The starting design is an 86-residue helical minibinder that lies against a largely hydrophobic stretch of its target, a DUF1569 domain-containing protein from an Acidobacteriota bacterium. All structures and outcomes here are computed, and none comes from an assay.

Target sequence: MKSLFDKSSRESLIQRMQKLDAQTPPKWGKFNSGQMLAHLSDSLRMAQGKLSVAPRISPLRIWPINSLIIYWMPFPKGAPTAPELISRPAGSIDQERTDLAGLIDEFSTRSSQTDWPEHPAFGRLNAQDWSVLAYKHIDHHLTQFGV

Starting binder sequence: SEEEEEIEGLSPDEKKEAYAKRFKEVFEGDEELGFSIVEFFYEEMKDSDDVDEDALEELKDAIEKRDIEKVAEVLAEYIVEKKAEQ

Folding the sequences together gives this model.
Amino acid sequence: MKSLFDKSSRESLIQRMQKLDAQTPPKWGKFNSGQMLAHLSDSLRMAQGKLSVAPRISPLRIWPINSLIIYWMPFPKGAPTAPELISRPAGSIDQERTDLAGLIDEFSTRSSQTDWPEHPAFGRLNAQDWSVLAYKHIDHHLTQFGV
Amino acid sequence: SEEEEEIEGLSPDEKKEAYAKRFKEVFEGDEELGFSIVEFFYEEMKDSDDVDEDALEELKDAIEKRDIEKVAEVLAEYIVEKKAEQ
Repeated sequence: MKSLFDKSSRESLIQRMQKLDAQTPPKWGKFNSGQMLAHLSDSLRMAQGKLSVAPRISPLRIWPINSLIIYWMPFPKGAPTAPELISRPAGSIDQERTDLAGLIDEFSTRSSQTDWPEHPAFGRLNAQDWSVLAYKHIDHHLTQFGV
Repeated sequence: SEEEEEIEGLSPDEKKEAYAKRFKEVFEGDEELGFSIVEFFYEEMKDSDDVDEDALEELKDAIEKRDIEKVAEVLAEYIVEKKAEQ
């Protein structure tokens, strides 16, 4: 299973990020590449508990339904982005790539953490759940940009 | 999540039984919603490159028969197997 705790998975994502430049267009949606990287960085800050997103009440928060969604379902194209995760302007592409790489590395040090924040859509998640979801999210947006 | 953490320490067969029991309980609480979720899941997965075709066919058959227990067993097996792929 690919996850942010897996070194091969992280190396693959980092290599794909290097192929991105400021003019790389998305295959769908309205992000530019810098905004997309900033969005991913904010999602990892949410996983740190440093950025709050309003919870959504739904059956997707119920274990084990959330596990089914996290581990198997593909990320839907064009899914709405929470406003808290698109609220800041992006910096340069080089800065955003560097910041995201650092956040991925910091995430990888937390495999034994037990006090993860509650996910706004999926409720209480353990370390493995967070790491799989975070990988899937980054993979989805890199794919959105053809890398 | 406390229940999930307790289950993750069990043997693979014990994990499958625990997940199946929990899926069954959730489906019995709201069968229409439960089948809507699993039907949507089946439709997203049926064209996936890495799908176990035999397991997916078992899921399709169980959905068509409204066999809650079989649906829960198939889902539980998938979850336990996916989590073990680390």

The binder's first two helices gather around target W63, P64 and I65, with binder Y19 and F23 among the side chains involved. Helix 3 runs from target P59 to M73. Helix 5 covers target L68 and W72, and the binder's C-terminal end reaches target M1, Q128 and D129. Each design below is made from the best design so far and compared with it, and all substitutions are in the binder.

M45->A, in helix 3, is predicted to be neutral. The methionine rests on target W72, and alanine still touches that ring, while binder V51 now reaches it too. The long side chain seems dispensable here, but removing it brings no gain, so the starting design stays.

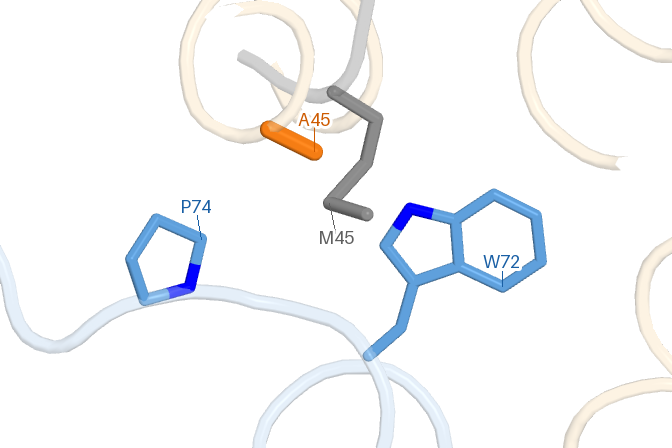
M45->A beside target W72 and P74, with the old side chain in gray, the new one in orange and target residues in blue. The close-ups each come from a single predicted structure, whose polar contacts are dashed; the text goes by what most predictions agree on, which may be fewer bonds.

The design combining F27->H, V74->F and I79->G ranks far worse. It yields no reliable pose, so there are no new contacts to read. Beforehand, F27 in helix 2 only grazes target I65, V74 in helix 5 has no lasting target contact, and I79 sits against target S67 and L68. Glycine removes that packing surface and tends to destabilize a helix, while a bulky ring at 74 could crowd the binder's own fold. Either is plausible, but the three substitutions cannot be separated.

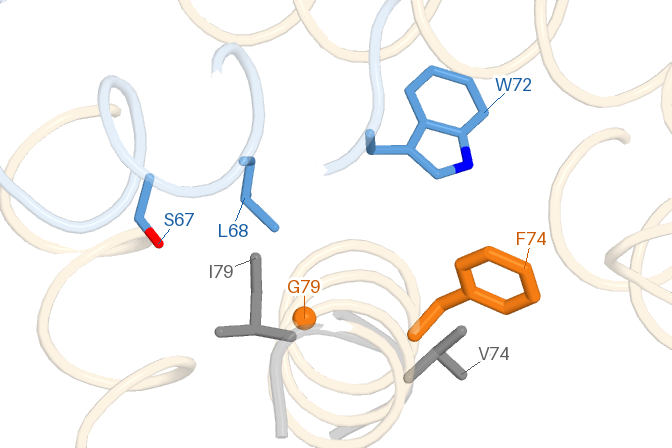
I79->G and V74->F, with target S67, L68 and W72.

With F23->Q alone, the binder is predicted to bind far more weakly. The phenylalanine projects from helix 2 onto target P64 and I65, and with glutamine the complex has no dependable arrangement. Proline and isoleucine side chains offer an amide no hydrogen-bonding partner, so I infer that this patch needs a nonpolar group to cover it.

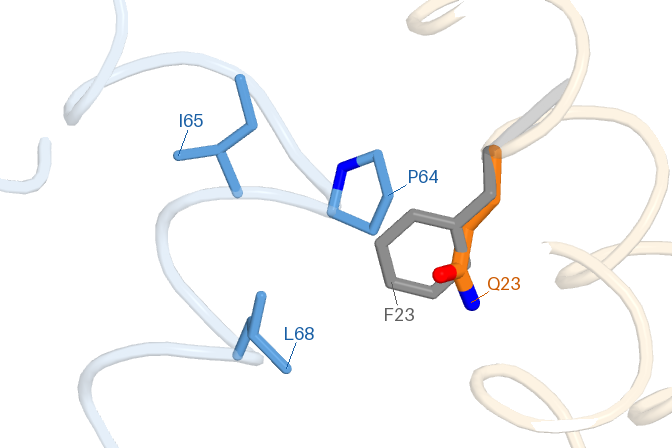
F23->Q, with target P64, I65 and L68.

Together, F27->E, L33->D and E44->D are expected to reduce affinity. Position 27 gives up its faint touch on target I65, and position 33, in helix 3, comes away from target P59. D44 still meets target M73, as the glutamate does. Placing short or charged side chains along a nonpolar surface may be the cost, though no single substitution can be blamed.

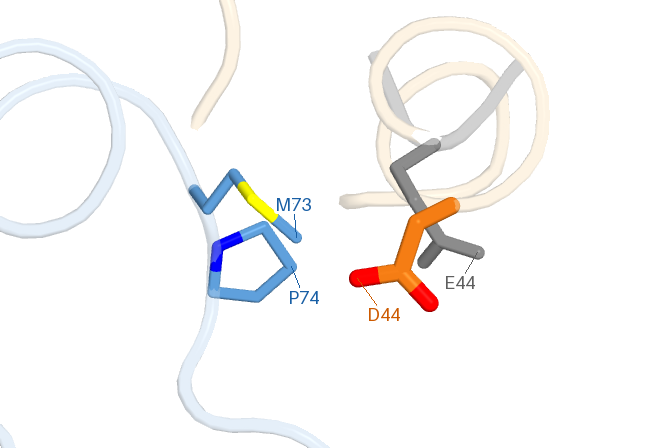
E44->D, with target M73 and P74.

K83->N, near the end of helix 5, ranks worse. The lysine lies along target Y71, makes a backbone hydrogen bond with target Q128 and forms a salt bridge with target D129. Asparagine, shorter and uncharged, keeps none of this and touches target W72 instead. Nearby, binder I79 loses target S67 and binder K82 loses target M1. The lysine's reach and charge probably help to hold this end of the binder in place.

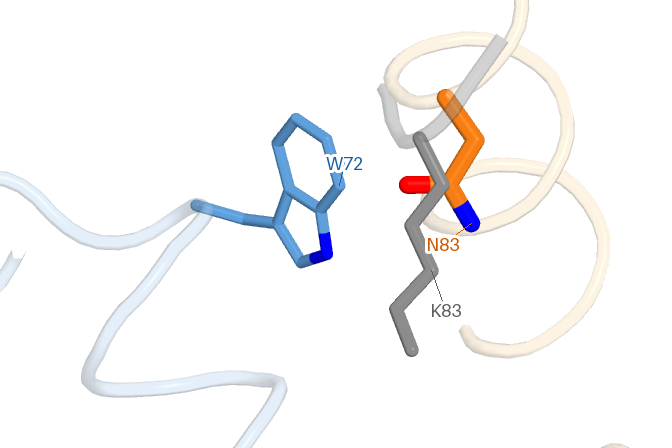
K83->N near target W72, with the old binder superimposed on the new pose.

The combination of L33->I, M45->F and Q86->F leaves predicted binding about the same. Isoleucine only brushes target P59, where leucine packs properly, and F45 takes over the methionine's contact with target W72. At the C terminus, F86 spreads beyond target Q128 to M1, S3, Y71 and V132. That broader footprint brings no net benefit, whether because it is worth little or because the other changes offset it. The starting design remains the best so far.

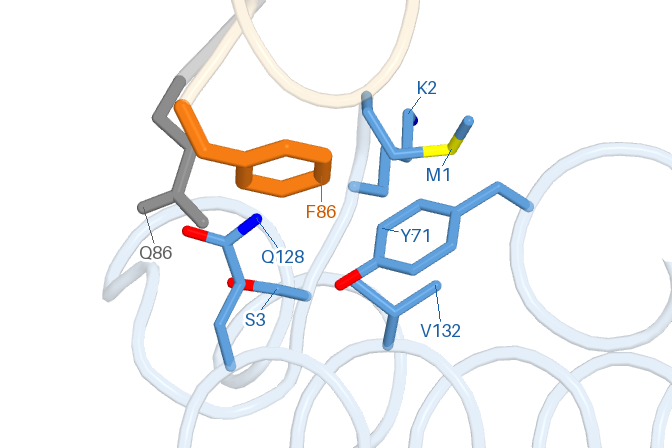
Q86->F, with target M1, K2, S3, Y71, Q128 and V132.

I37->N, in helix 3, is predicted to be deleterious. The isoleucine makes only a glancing contact with target I65, yet with asparagine no trustworthy pose emerges. So small a contact hardly explains the result. Asparagine is a poor helix former, and it may also put a polar group where the binder's core meets the target's nonpolar face.

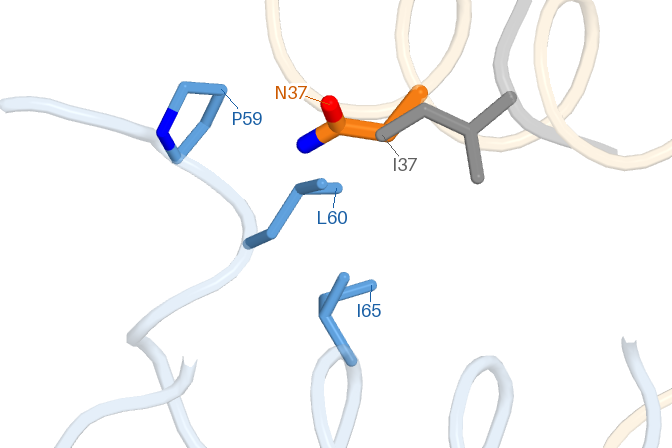
I37->N, with target P59, L60 and I65.

For K82->G in helix 5, the ranking is essentially unchanged. The lysine's contact with target M1 disappears, and glycine just skims target Y71. Binder E85 and Q86 also lose packing contacts, while binder I37 settles on target I65 and M45 on target P74. The contacts with the target's N terminus look expendable, and the substitution is not kept.

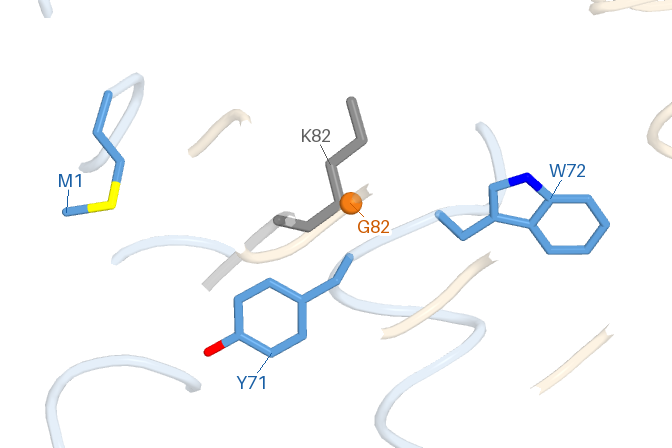
K82->G, with target M1, Y71 and W72.

A design carrying F23->N, Y78->F and E85->R is predicted to bind more weakly. The pose shifts, and N23 meets target I62 instead of P64 and I65. In helix 5, position 78 lets go of target W72, and position 85 loses both its packing and its backbone hydrogen bond with target M1. Binder V26 and F27 find new contacts around target I57 to P59, while binder E3 and E4 leave target W63. The result fits the poor showing of glutamine at 23, although the other two substitutions may contribute.

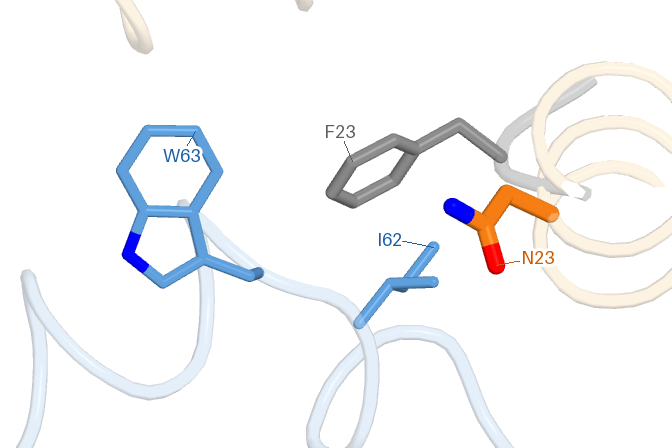
F23->N near target I62 and W63, with the old binder overlaid on the new pose.

E44->V, in helix 3, is predicted to bind more tightly. Glutamate touches target M73, whereas valine packs against both M73 and P74, and binder I37 now sits more firmly on target I65. Those methionine and proline side chains offer nothing to compensate a carboxylate, so a compact hydrophobic residue is probably the better match. This becomes the best design so far.

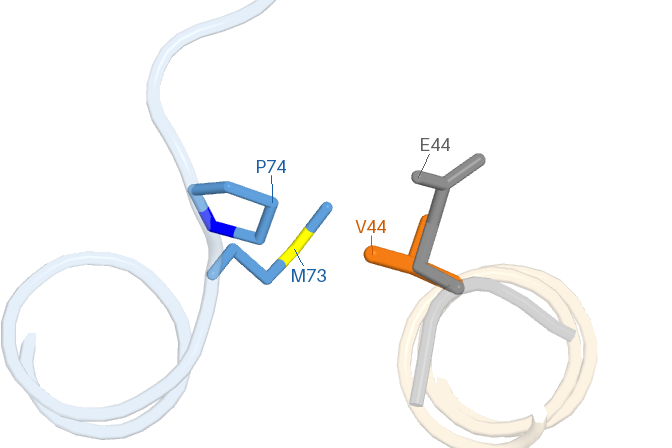
E44->V, with target M73 and P74.

On that background, L33->E is expected to enhance affinity. Glutamate preserves the leucine's packing on target P59, extends it to S58 and forms a salt bridge with target R56. Helix 2 also engages more, with binder F23 reaching target L68, V26 reaching I62 and F27 reaching I65, although binder I37 and M45 lose contacts. The earlier aspartate at 33, in a design with other changes, makes no lasting contact. Length may therefore matter as well as charge, since glutamate can lie over the proline and still reach the arginine. E33 is carried forward with V44.

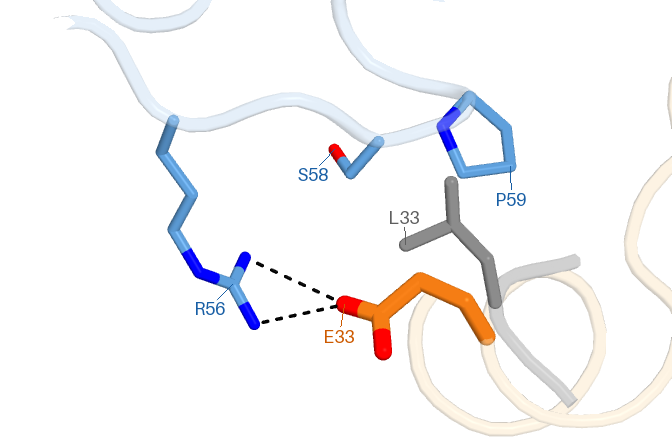
L33->E with target R56, S58 and P59, the old binder being laid onto the new pose.

Adding E4->R, Y19->L and F41->L gives a design that ranks better. In helix 1, arginine keeps the contact with target W63 and gains a salt bridge with target D129, the same acid that E4 sits uncomfortably near in the starting design. L19 covers target W63 and P64 as the tyrosine does. L41, in helix 3, stays on target M73 but trades L68 for I69, and binder Y78 now reaches M73 as well. The charge pairing is an attractive explanation, but none of these substitutions is tested alone. All three pass into the best design so far.

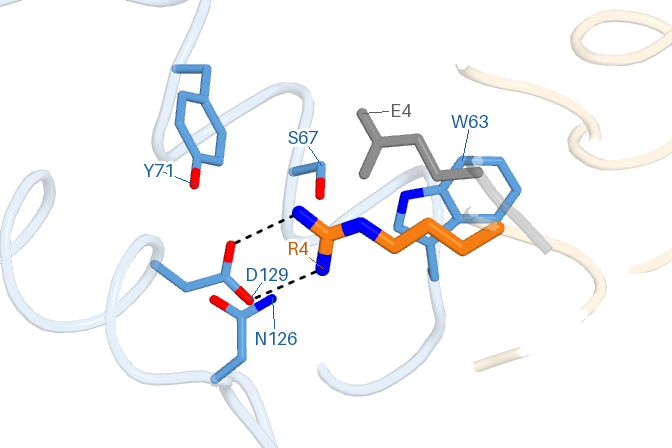
E4->R, with target W63, S67, Y71, N126 and D129.

Y78->H, in helix 5, is expected to reduce affinity. By now the tyrosine packs against target L68, W72 and M73 and hydrogen bonds to the W72 backbone. Histidine retains only the packing on W72. Binder L41 picks up target L68 and W72, evidently without making up the difference. Since the earlier phenylalanine at 78, with its accompanying changes, does not hold the target either, the tyrosine's size and hydroxyl may both count.

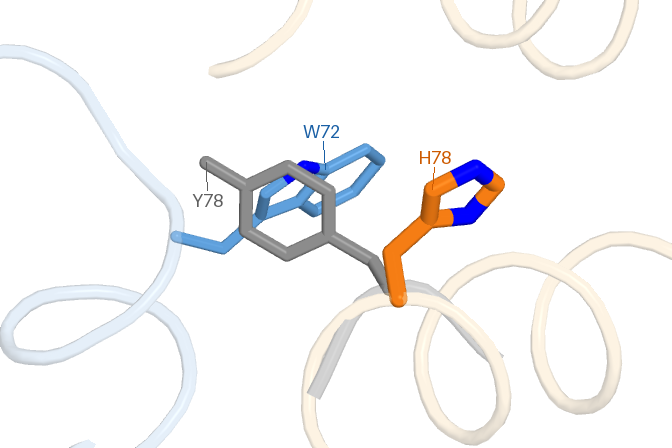
Y78->H beside target W72, with the old binder superimposed on the new pose.

L19->I, in helix 2, is predicted to be deleterious. Leucine touches both target W63 and P64, while isoleucine keeps only P64, and a new hydrogen bond from binder R22 to the W63 backbone does not compensate. Tyrosine and leucine both branch farther from the backbone than isoleucine, which suggests that shape, beyond hydrophobicity alone, determines whether this position reaches the tryptophan.

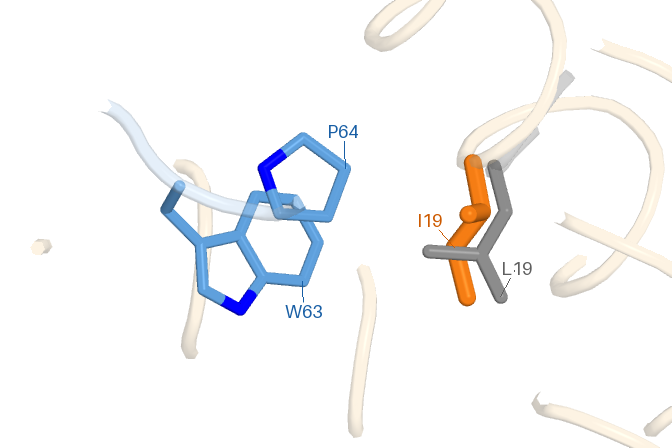
L19->I, with target W63 and P64.

I7->V, in helix 1, ranks about level with the best design so far. Valine still packs on target W63, binder E3 regains contact with that residue, and binder R22 hydrogen bonds to its backbone. The position seems to tolerate a slightly smaller hydrophobe, but with no gain the isoleucine stays.

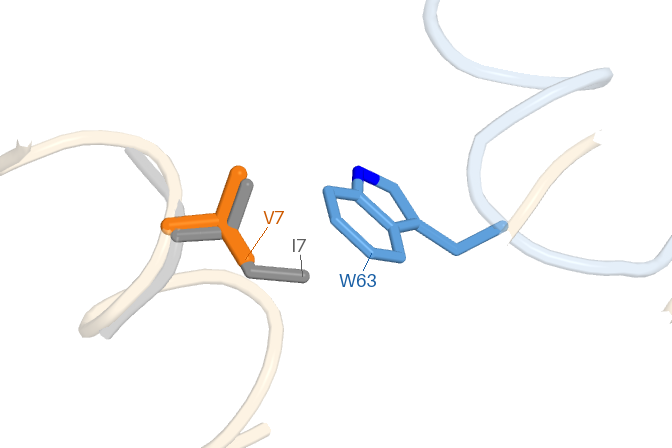
I7->V, with target W63.

E2->A, at the start of helix 1, is predicted to be neutral. Neither side chain makes a persistent contact with the target, so there is little for the substitution to alter, and it is not carried forward.

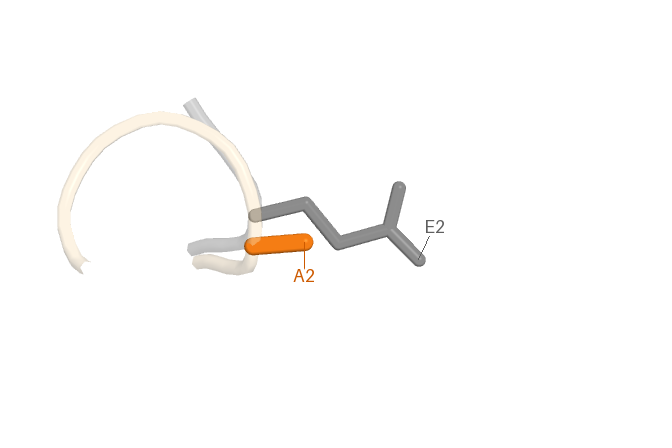
E2->A, with no target residue close enough to be drawn.

The best design overall carries E4->R, Y19->L, L33->E, F41->L and E44->V. It ranks far better than the starting design, and its interface is predicted with confidence.

Final binder sequence: SEEREEIEGLSPDEKKEALAKRFKEVFEGDEEEGFSIVEFLYEVMKDSDDVDEDALEELKDAIEKRDIEKVAEVLAEYIVEKKAEQ

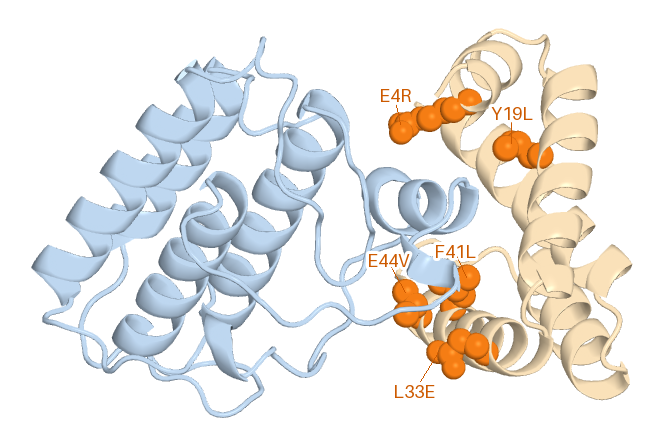
The whole final complex, with the target in pale blue, the binder in pale orange and the side chains that differ from the start as orange spheres.

Against this target, the predictions favor continuous nonpolar cover of the stretch from P59 to P74. Binder F23 is central, on target P64, I65 and L68, and leucine at 19 spans target W63 and P64, with binder I7 and R22 also lining the tryptophan. Helix 3 does well with hydrophobic side chains at 37, 41 and 44, facing target P59 and L60, I69 and M73, and M73 and P74 respectively. In helix 5, the predictions favor tyrosine at 78, for its packing and its hydrogen bond to the target W72 backbone, with binder L75 and I79 alongside on target L68.

Long charged side chains are favored at the margins. Binder R4 pairs with target D129, and lysine is preferred to asparagine at 83, though in the final complex it rests on target W72. Glutamate is favored at 33, where it packs on target S58 and P59, but its salt bridge to target R56 does not persist in the final model. Binder positions 2, 45 and 82 appear tolerant. The predictions argue against polar amides at 23 or 37, isoleucine at 19 and histidine at 78, and, less certainly because it is only seen in combination, glycine at 79.